Reading a minibinder interface, mutation by mutation

The surface this binder covers is built mostly from helices, with short stretches of loop, and mixes charged side chains with a few nonpolar ones. It belongs to a DUF7143 domain-containing protein from Pyricularia oryzae, the rice blast fungus. Every structure and binding outcome here is a computational prediction, not a measurement.

Target sequence, possibly one domain of the protein: MKFSIAAVVFGASSALASPLVERDLVERQAGAGACFVIGKTTLPKEVSDAAASIAPRVKCNAAVKTIDGVPDVIEGDVAFSKINFAESKQTPLAFALENFKTATPLASTDLKKFQAEADVYTATEAGIRSVGGNFAPIKIPKFFLAMQISRIQTAQGNPPKAPGQDIDHLRDKVLKNSPRESKALLDQVTQLATVRA

Starting binder, 77 residues: MERLSDEQIEDEADEAYDQLYRKRIINARPGFISPEGKRILAALKRALRRDPAAVREFFATSKGGPESRREFRRLIR

Computed backbone of the complex, before any changes:
């Protein structure tokens, strides 16, 4: 929470020292101007930073509404509306396993397509959170896409070096965020994480 | 006073766990699905339910290392 303190120049001060003034209104959070951030609910820092990073790469189609009214997010040829797990009758993890498959050999996979899919998912999550919506289900395919990207990058000889971007950590993120997914699906994720070629 | 929803607690505990790993307050080896990782995650959730400001202050001021490990143990009992 961020505050601003205003002082009156002529010897009277009008500082509003309420909890909302010091921490909430002084600085705009990163990504708040993005077309997919449609609400005013404060985003966690990691989410707002990701939104700011993604915003220059995407456009929004306001004619198509997705989860919680978030406009369709588009990067290149990838539109969230075309890969929206919420339109499926499958669970979020079952949808991800069916729709975000890598090629054989793993290194031949189209990394740019997976990155665009992850970007539109991350942007849509920020939109959901900005209106106070239920963001828990979208985190499952989001982290699954992140794991697939890490697997592809590693197979291409470019393993990610940032902390928390390795395959095993991202596998664990998928498993942790999937407490209602079946054991059979979780075992498939674990198996995928062992396939390096 | 701030009271976090269950979704906020799950989300903040997940991020806090990653910070423990990055700051070397926990071993780099335990994933959060291991028995040790699950205990740590549950403890973070309890601490967040009890006093989210204390948890946030710990992560804002912690430099890592042995002193932070002792402080973390006190934070989570």
């Amino acid at each position: 929470m961020k505050f601003s303190i205003a002082a009156v120049v002529f010897g009277a001060s009008s500082a509003l020292a309420s909890p909302l003034v010091e921490r909430d209104l002084v600085e705009r959070q990163a990504g708040a101007g993005a077309c997919f951030v449609i609400g005013k609910t404060t985003l966690p820092k990691e989410v707002s930073d990701a939104a700011a990073s993604i915003a220059p790469r995407v456009k929004c189609n306001a004619a198509v509404k997705t989860i919680d009214g978030v406009p369709d997010v588009i990067e290149g040829d990838v539109a969230f509306s075309k890969i929206n797990f919420a339109e499926s009758k499958q669970t979020p993890l079952a949808f991800a396993l069916e729709n975000f498959k890598t090629a054989t050999p793993l290194a031949s996979t189209d990394l740019k397509k997976f990155q665009a899919e992850a970007d539109v998912y991350t942007a849509t999550e920020a939109g959901i959170r900005s209106v106070g919506g239920n963001f828990a289900p979208i985190k499952i395919p989001k982290f699954f896409l992140a794991m697939q990207i890490s697997r592809i990058q590693t197979a291409q000889g470019n393993p990610p070096k940032a902390p928390g971007q390795d395959i095993d950590h991202l596998r664990d993120k998928v498993l942790k965020n999937s407490p209602r997914e079946s054991k059979a699906l979780l075992d498939q994720v674990t198996q995928l994480a062992t396939v390096r070629a | 006073m701030e009271r976090l929803s269950d979704e906020q607690i799950e989300d903040e505990a997940d991020e806090a766990y990653d910070q423990l790993y990055r700051k070397r307050i926990i071993n780099a080896r335990p994933g959060f699905i291991s028995p040790e990782g699950k205990r740590i995650l549950a403890a973070l959730k309890r601490a967040l339910r009890r006093d989210p400001a204390a948890v946030r202050e710990f992560f804002a001021t912690s430099k890592g290392g042995p002193e932070s490990r002792r402080e973390f143990r006190r934070l989570i009992r």

Mutations are always in the binder. Each round is compared with the working design, the best so far. At first this is the starting binder, which cannot be placed on the target with confidence.

Q: In round 1, would I regret ordering R24G/I33R?

A: No, predicted binding improves. The binder now has a defined position, with loop residue R33 resting against target L175 and G24 making no lasting contact. Glycine may let the loop bend more favorably, but the two effects cannot be separated. This becomes the working design.

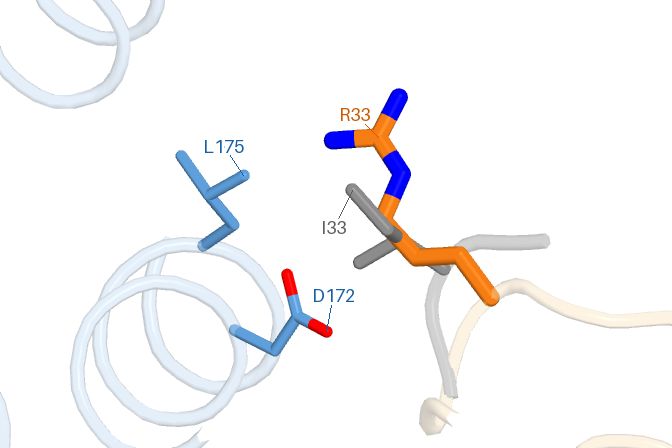
I33R beside target D172 and L175, with the old side chain gray, the new one orange and target residues blue, as in all close-ups. Here and below, any dashes link polar atoms that lie close in one sampled model; only those that persist from model to model count as bonds in the text.

Q: How does E15N/R29Y/F32Q stack up against the working design?

A: It falls behind in predicted binding, and its placement becomes uncertain. Binder E15, in helix 1, sat awkwardly near the like-charged target E46. In the loop, however, R29 paired with target D166 and hydrogen-bonded to H169, while F32 lay against target H169, D172, K173 and K176. Disturbing those contacts may outweigh any relief from repulsion. The variant is dropped.

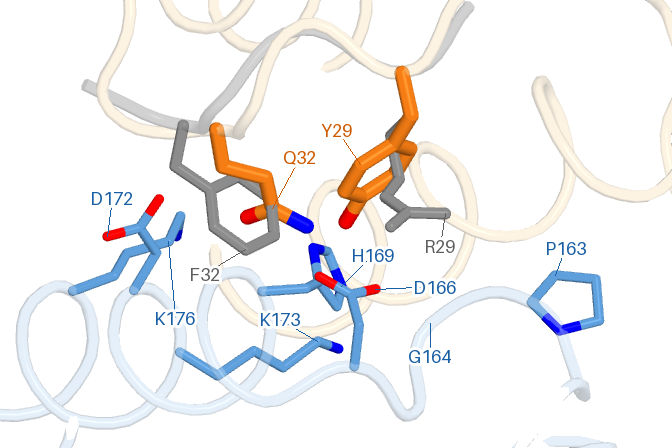
F32Q and R29Y, laid onto the earlier pose, near target D166, H169, D172, K173 and K176.

Q: Is D18L worth pursuing for binding?

A: No, it is predicted to bind worse, with no reliable placement. D18, in helix 1, formed a hydrogen bond with target H169 and a salt bridge with target K173. Leucine can make neither, which probably explains the loss. D18 stays.

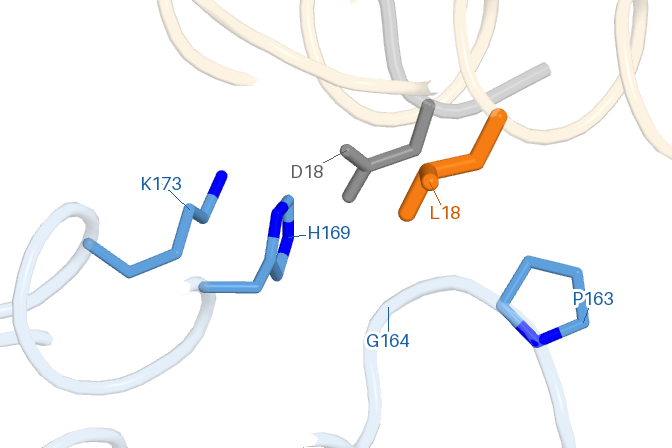
D18L near target P163, G164, H169 and K173.

Q: Would I regret ordering Y21L?

A: No, predicted binding improves greatly. Both side chains touch target P163 from helix 1, but with leucine the binder shifts. Binder D14 gains a salt bridge to target K139 and a backbone hydrogen bond with K173. Binder E15 leaves target E46 and settles against P44, while R29 gives up target D166. The smaller side chain seems to let the whole helix seat better. Y21L joins the working design.

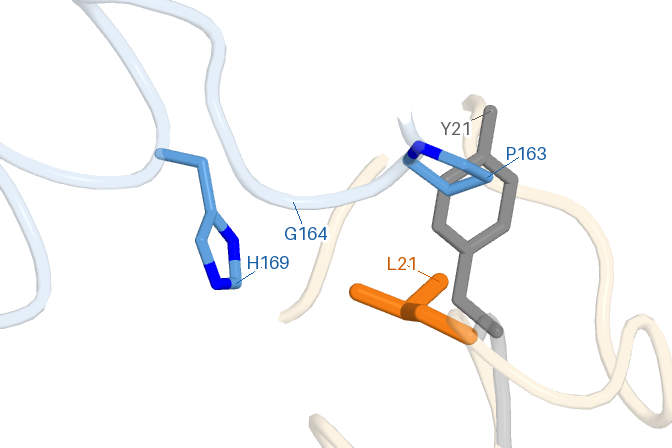
Y21L, with the old binder laid onto the new pose, near target P163, G164 and H169.

Q: How does E7N/E10M/Y17M compare with the working design?

A: It is predicted to be far behind, and no longer docks convincingly. All three sit in helix 1. E7 had no stable contact, but E10 formed a salt bridge with target K176 and Y17 leaned on target H169. Methionine offers neither the charge nor the ring, so either loss could matter. None is kept.

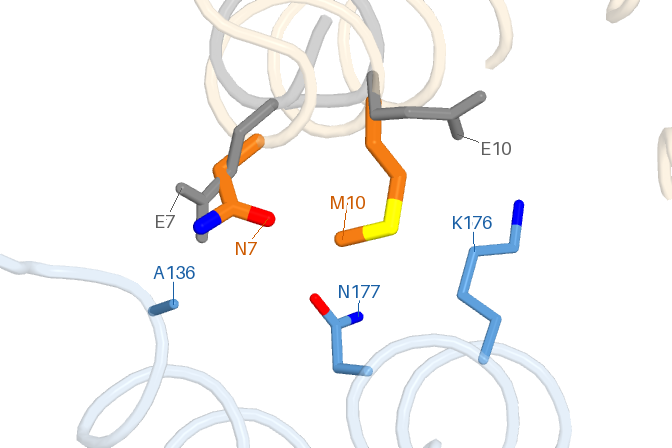
E10M and E7N with target A136, K176 and N177.

Q: Is Q19R/R22M/R56Q worth pursuing?

A: No, modelled binding is much worse. In helix 1, Q19 hydrogen-bonded to target E46 and D49, and R22 paired with E46. Now R19 takes over that salt bridge without the hydrogen bonds, and M22 only grazes target P163. Position 56, in helix 3, stays off the interface. Binder D14 also loses target K139, so moving the positive charge may unsettle the helix. The working design stands.

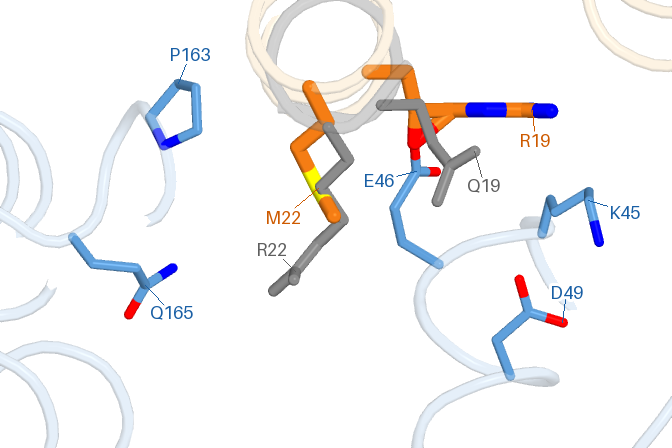
Q19R and R22M near target K45, E46, D49 and P163.

Q: Would I regret ordering E7R/L21I/F32Y?

A: Probably, since predicted binding drops sharply. R7 brushes target G133 and N134, I21 still meets target P163, and Y32 keeps the phenylalanine's contacts while adding hydrogen bonds to the backbone of target D172 and K173. Yet binder E15 comes away from target P44 and V47, and D18 from target E46. New hydrogen bonds do not guarantee a better fit, and the responsible mutation is unclear. All three are discarded.

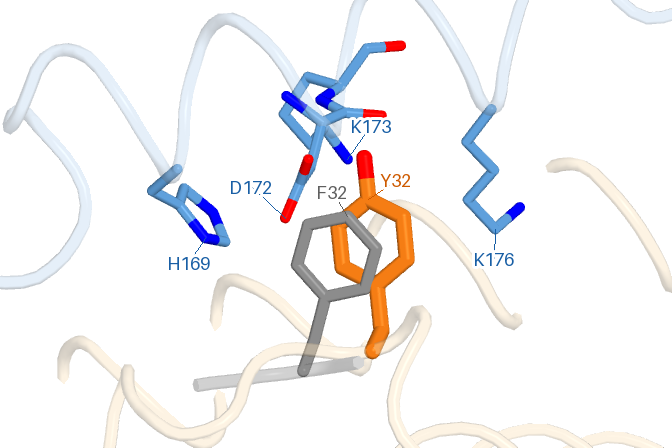
F32Y against target H169, D172, K173 and K176.

Q: How does E2M/E7A/L41Q stack up?

A: It comes out ahead in predicted binding. Positions 2 and 7 have no lasting target contact before or after, and position 41, in helix 2, only skims target K176. Elsewhere, binder E10 nestles against K176, D14 turns its contact with that lysine into a salt bridge, and L21 reaches target H169. The mutated residues' own contacts do not explain the gain. All three enter the working design.

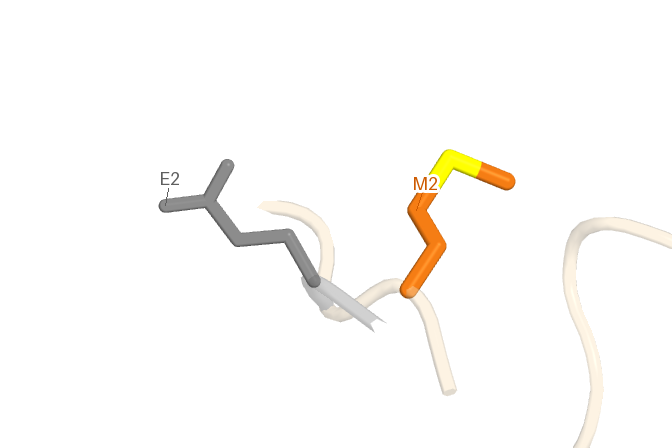
E2M, with no target residue close enough to draw.

Q: Is D11Q/L21F worth pursuing?

A: No, it is predicted to bind far worse and has no trustworthy placement. D11, in helix 1, bridged target R129 and K139 and touched F135; glutamine lacks the charge for those bridges. Phenylalanine also puts a bulky ring where L21 fitted against target P163 and H169. Either could be at fault, and neither is kept.

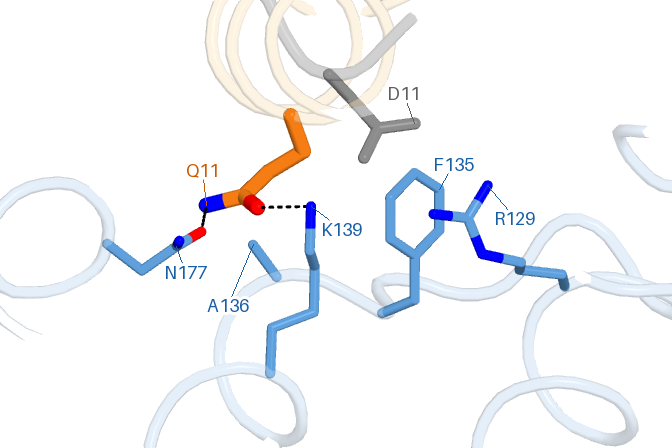
D11Q near target R129, F135 and K139.

Q: Would I regret ordering Q19A/R22E/F59M?

A: Probably, as computed binding gets worse. A19 touches target E46 but cannot hydrogen-bond to it or D49. E22 carries the same charge as E46 and loses the salt bridge. In helix 3, M59 scarcely reaches target K45, where phenylalanine rested. Binder E15 gains a salt bridge to target K142 but leaves P44, apparently too little compensation. The variant is set aside.

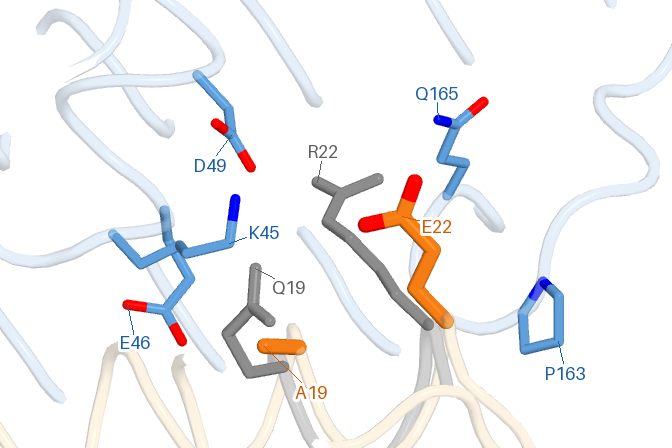
Q19A and R22E near target K45, E46, D49 and P163.

Q: How does L21Y/R22F/E57A compare with the working design?

A: It is far behind in the predictions. The binder shifts: Y21 has no stable contact, and F22 lies on target P163 and G164 instead of pairing with E46. Position 57, in helix 3, remains uninvolved. Binder D11 and E15 now crowd the like-charged target E46, and salt bridges from E10 to target K176 and D14 to target K139 disappear. This fits round 4's preference for leucine, though R22F may contribute. Nothing carries forward.

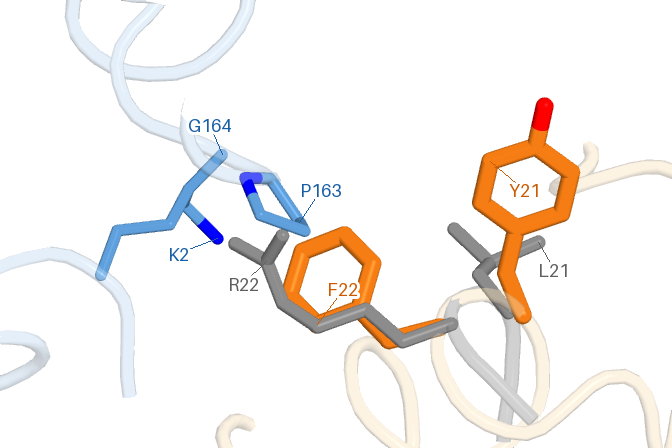
R22F and L21Y, with the old binder laid onto the new pose, near target P163 and G164.

Q: Is D14R worth pursuing?

A: No, predicted binding is far worse, and the binder's position becomes uncertain. From helix 1, D14 formed salt bridges with target K139, K173 and K176 and a hydrogen bond with N177. Arginine brings a long, positive side chain into this lysine cluster, probably replacing attraction with repulsion. D14 stays.

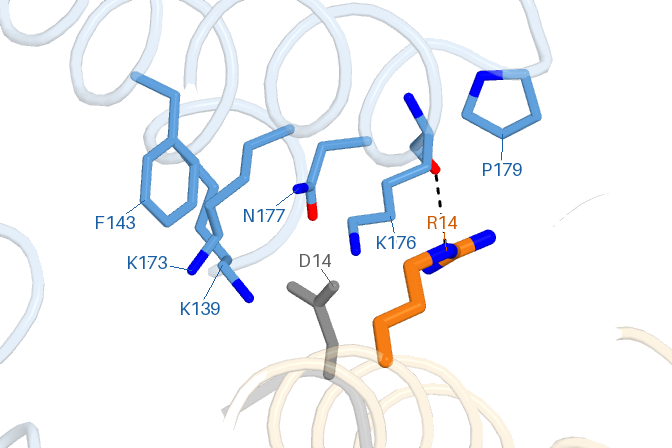
D14R among target K139, K173, K176 and N177.

Q: Would I regret ordering E10L/E15D/L21M?

A: Probably, because modelled binding falls steeply. L10 loses target K176. E15 lay on target P44 and V47 and paired with R129 and K139, whereas D15 only rests on target E46, suggesting that reach matters as well as charge. M21 keeps leucine's contacts and adds target G164. Binder Q41 gains a hydrogen bond to target K176, but Q19 loses its bonds to target E46 and D49. The working design is retained.

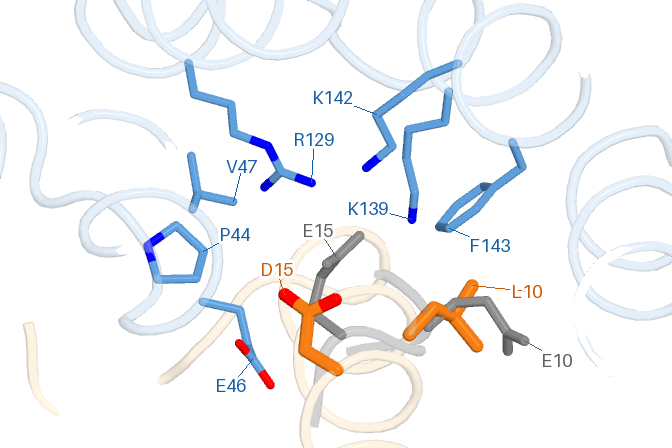
E15D and E10L with target P44, E46, V47, R129 and K139.

Q: How does E15N/R22Q stack up?

A: It trails in predicted binding. Both replacements are shorter and neutral. N15 only brushes target R129 and K139, and Q22 leaves target E46 for a faint contact with P163. Binder Q19 again loses its hydrogen bonds. The missing salt bridges are a likely cause, though their shares are unknown. Both mutations are dropped.

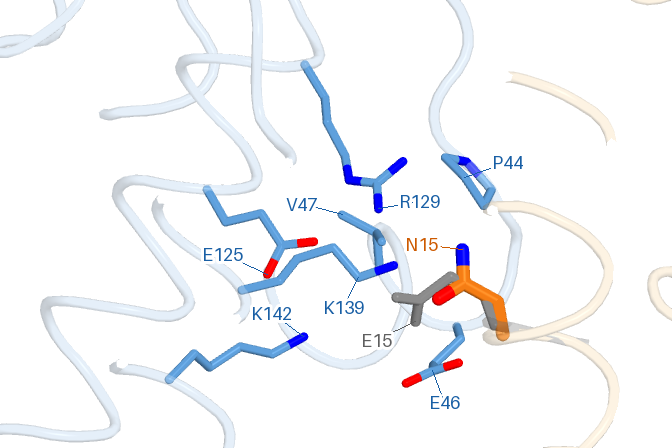
E15N near target P44, E46, V47, R129 and K139.

Q: Is F59Y worth pursuing?

A: No, it is predicted to bind worse. Either ring rests on target K45, and the added hydroxyl finds no hydrogen-bond partner on the target. The contacts do not account for the decline. F59 stays.

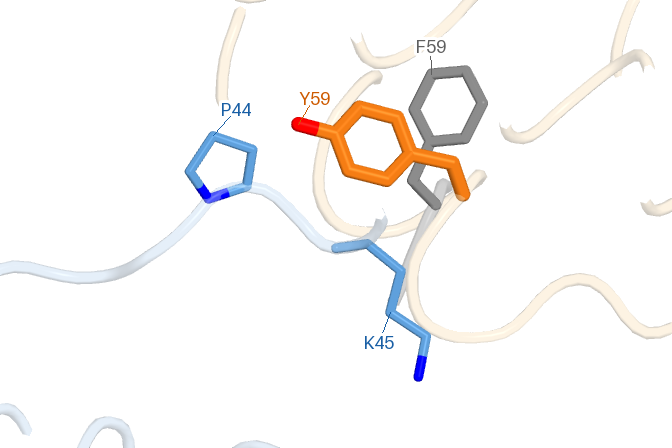
F59Y beside target P44 and K45.

Q: Would I regret ordering R33Y?

A: Not really, since predicted binding is about the same. R33 touched target D172 and L175, while tyrosine keeps only D172, and binder D14 loses its salt bridge to target K176. Arginine's charge appears dispensable here, but without a gain the working design keeps it.

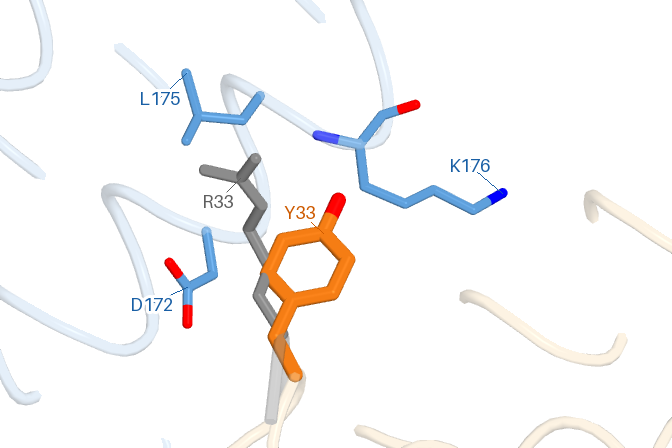
R33Y near target D172, L175 and K176.

Q: How does S5T/K23R/R33F compare with the working design?

A: It is roughly level in predicted binding. Position 5, near the chain's start, remains off the target. In helix 1, K23 grazed target K45, and R23 brings its like charge close. F33 keeps target D172 and L175 and adds K176, while binder R22 loses some packing on target E46. Small effects may cancel, and the working design is unchanged.

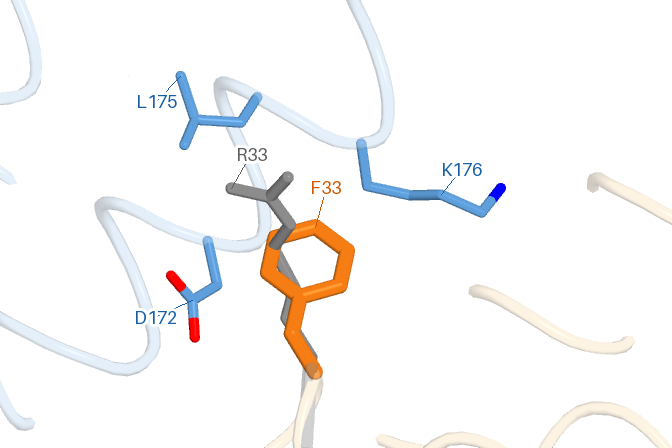
R33F near target D172, L175 and K176.

The best design overall comes from round 8 and carries E2M/E7A/Y21L/R24G/I33R/L41Q. It is predicted to bind far better than the start, with a confidently modelled interface.

Final binder: MMRLSDAQIEDEADEAYDQLLRKGIINARPGFRSPEGKRIQAALKRALRRDPAAVREFFATSKGGPESRREFRRLIR

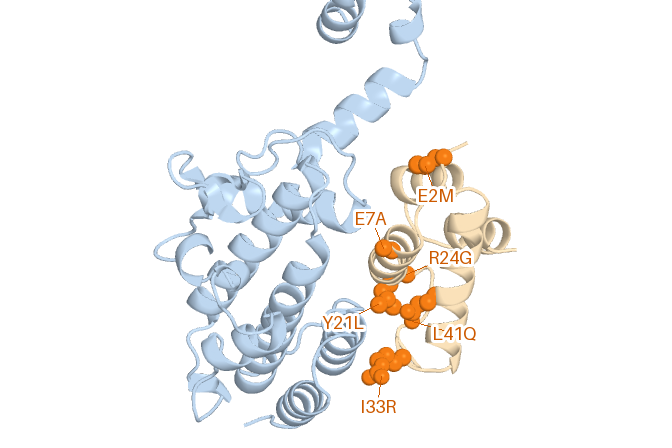
The final complex, with the target pale blue, the binder pale orange and side chains that differ from the start as orange spheres.

For this target, the predictions favor a first helix with an acidic face: E10, D11, D14, E15 and D18, set against target R129, K139, K173 and K176. The evidence is clearest for D14 and D18, each mutated alone. Further along, they favor polar Q19 and positive R22 facing the target's acidic patch at E46 and D49, and leucine at 21 against target P163 and H169. Binder Y17 and F32 add ring contacts around target H169, and F59 covers target K45. Position 33 accepts arginine, tyrosine or, in the combination tried, phenylalanine.

The predictions argue against a positive charge at 14, leucine at 18, and tyrosine at 21 or 59. More tentatively, since these came alongside other mutations, avoid neutralizing 10 or 11, shortening 15, replacing Q19 or R22, or putting another ring at 21. Judge each mutation by how the whole helix sits, because a new local contact often accompanies losses elsewhere.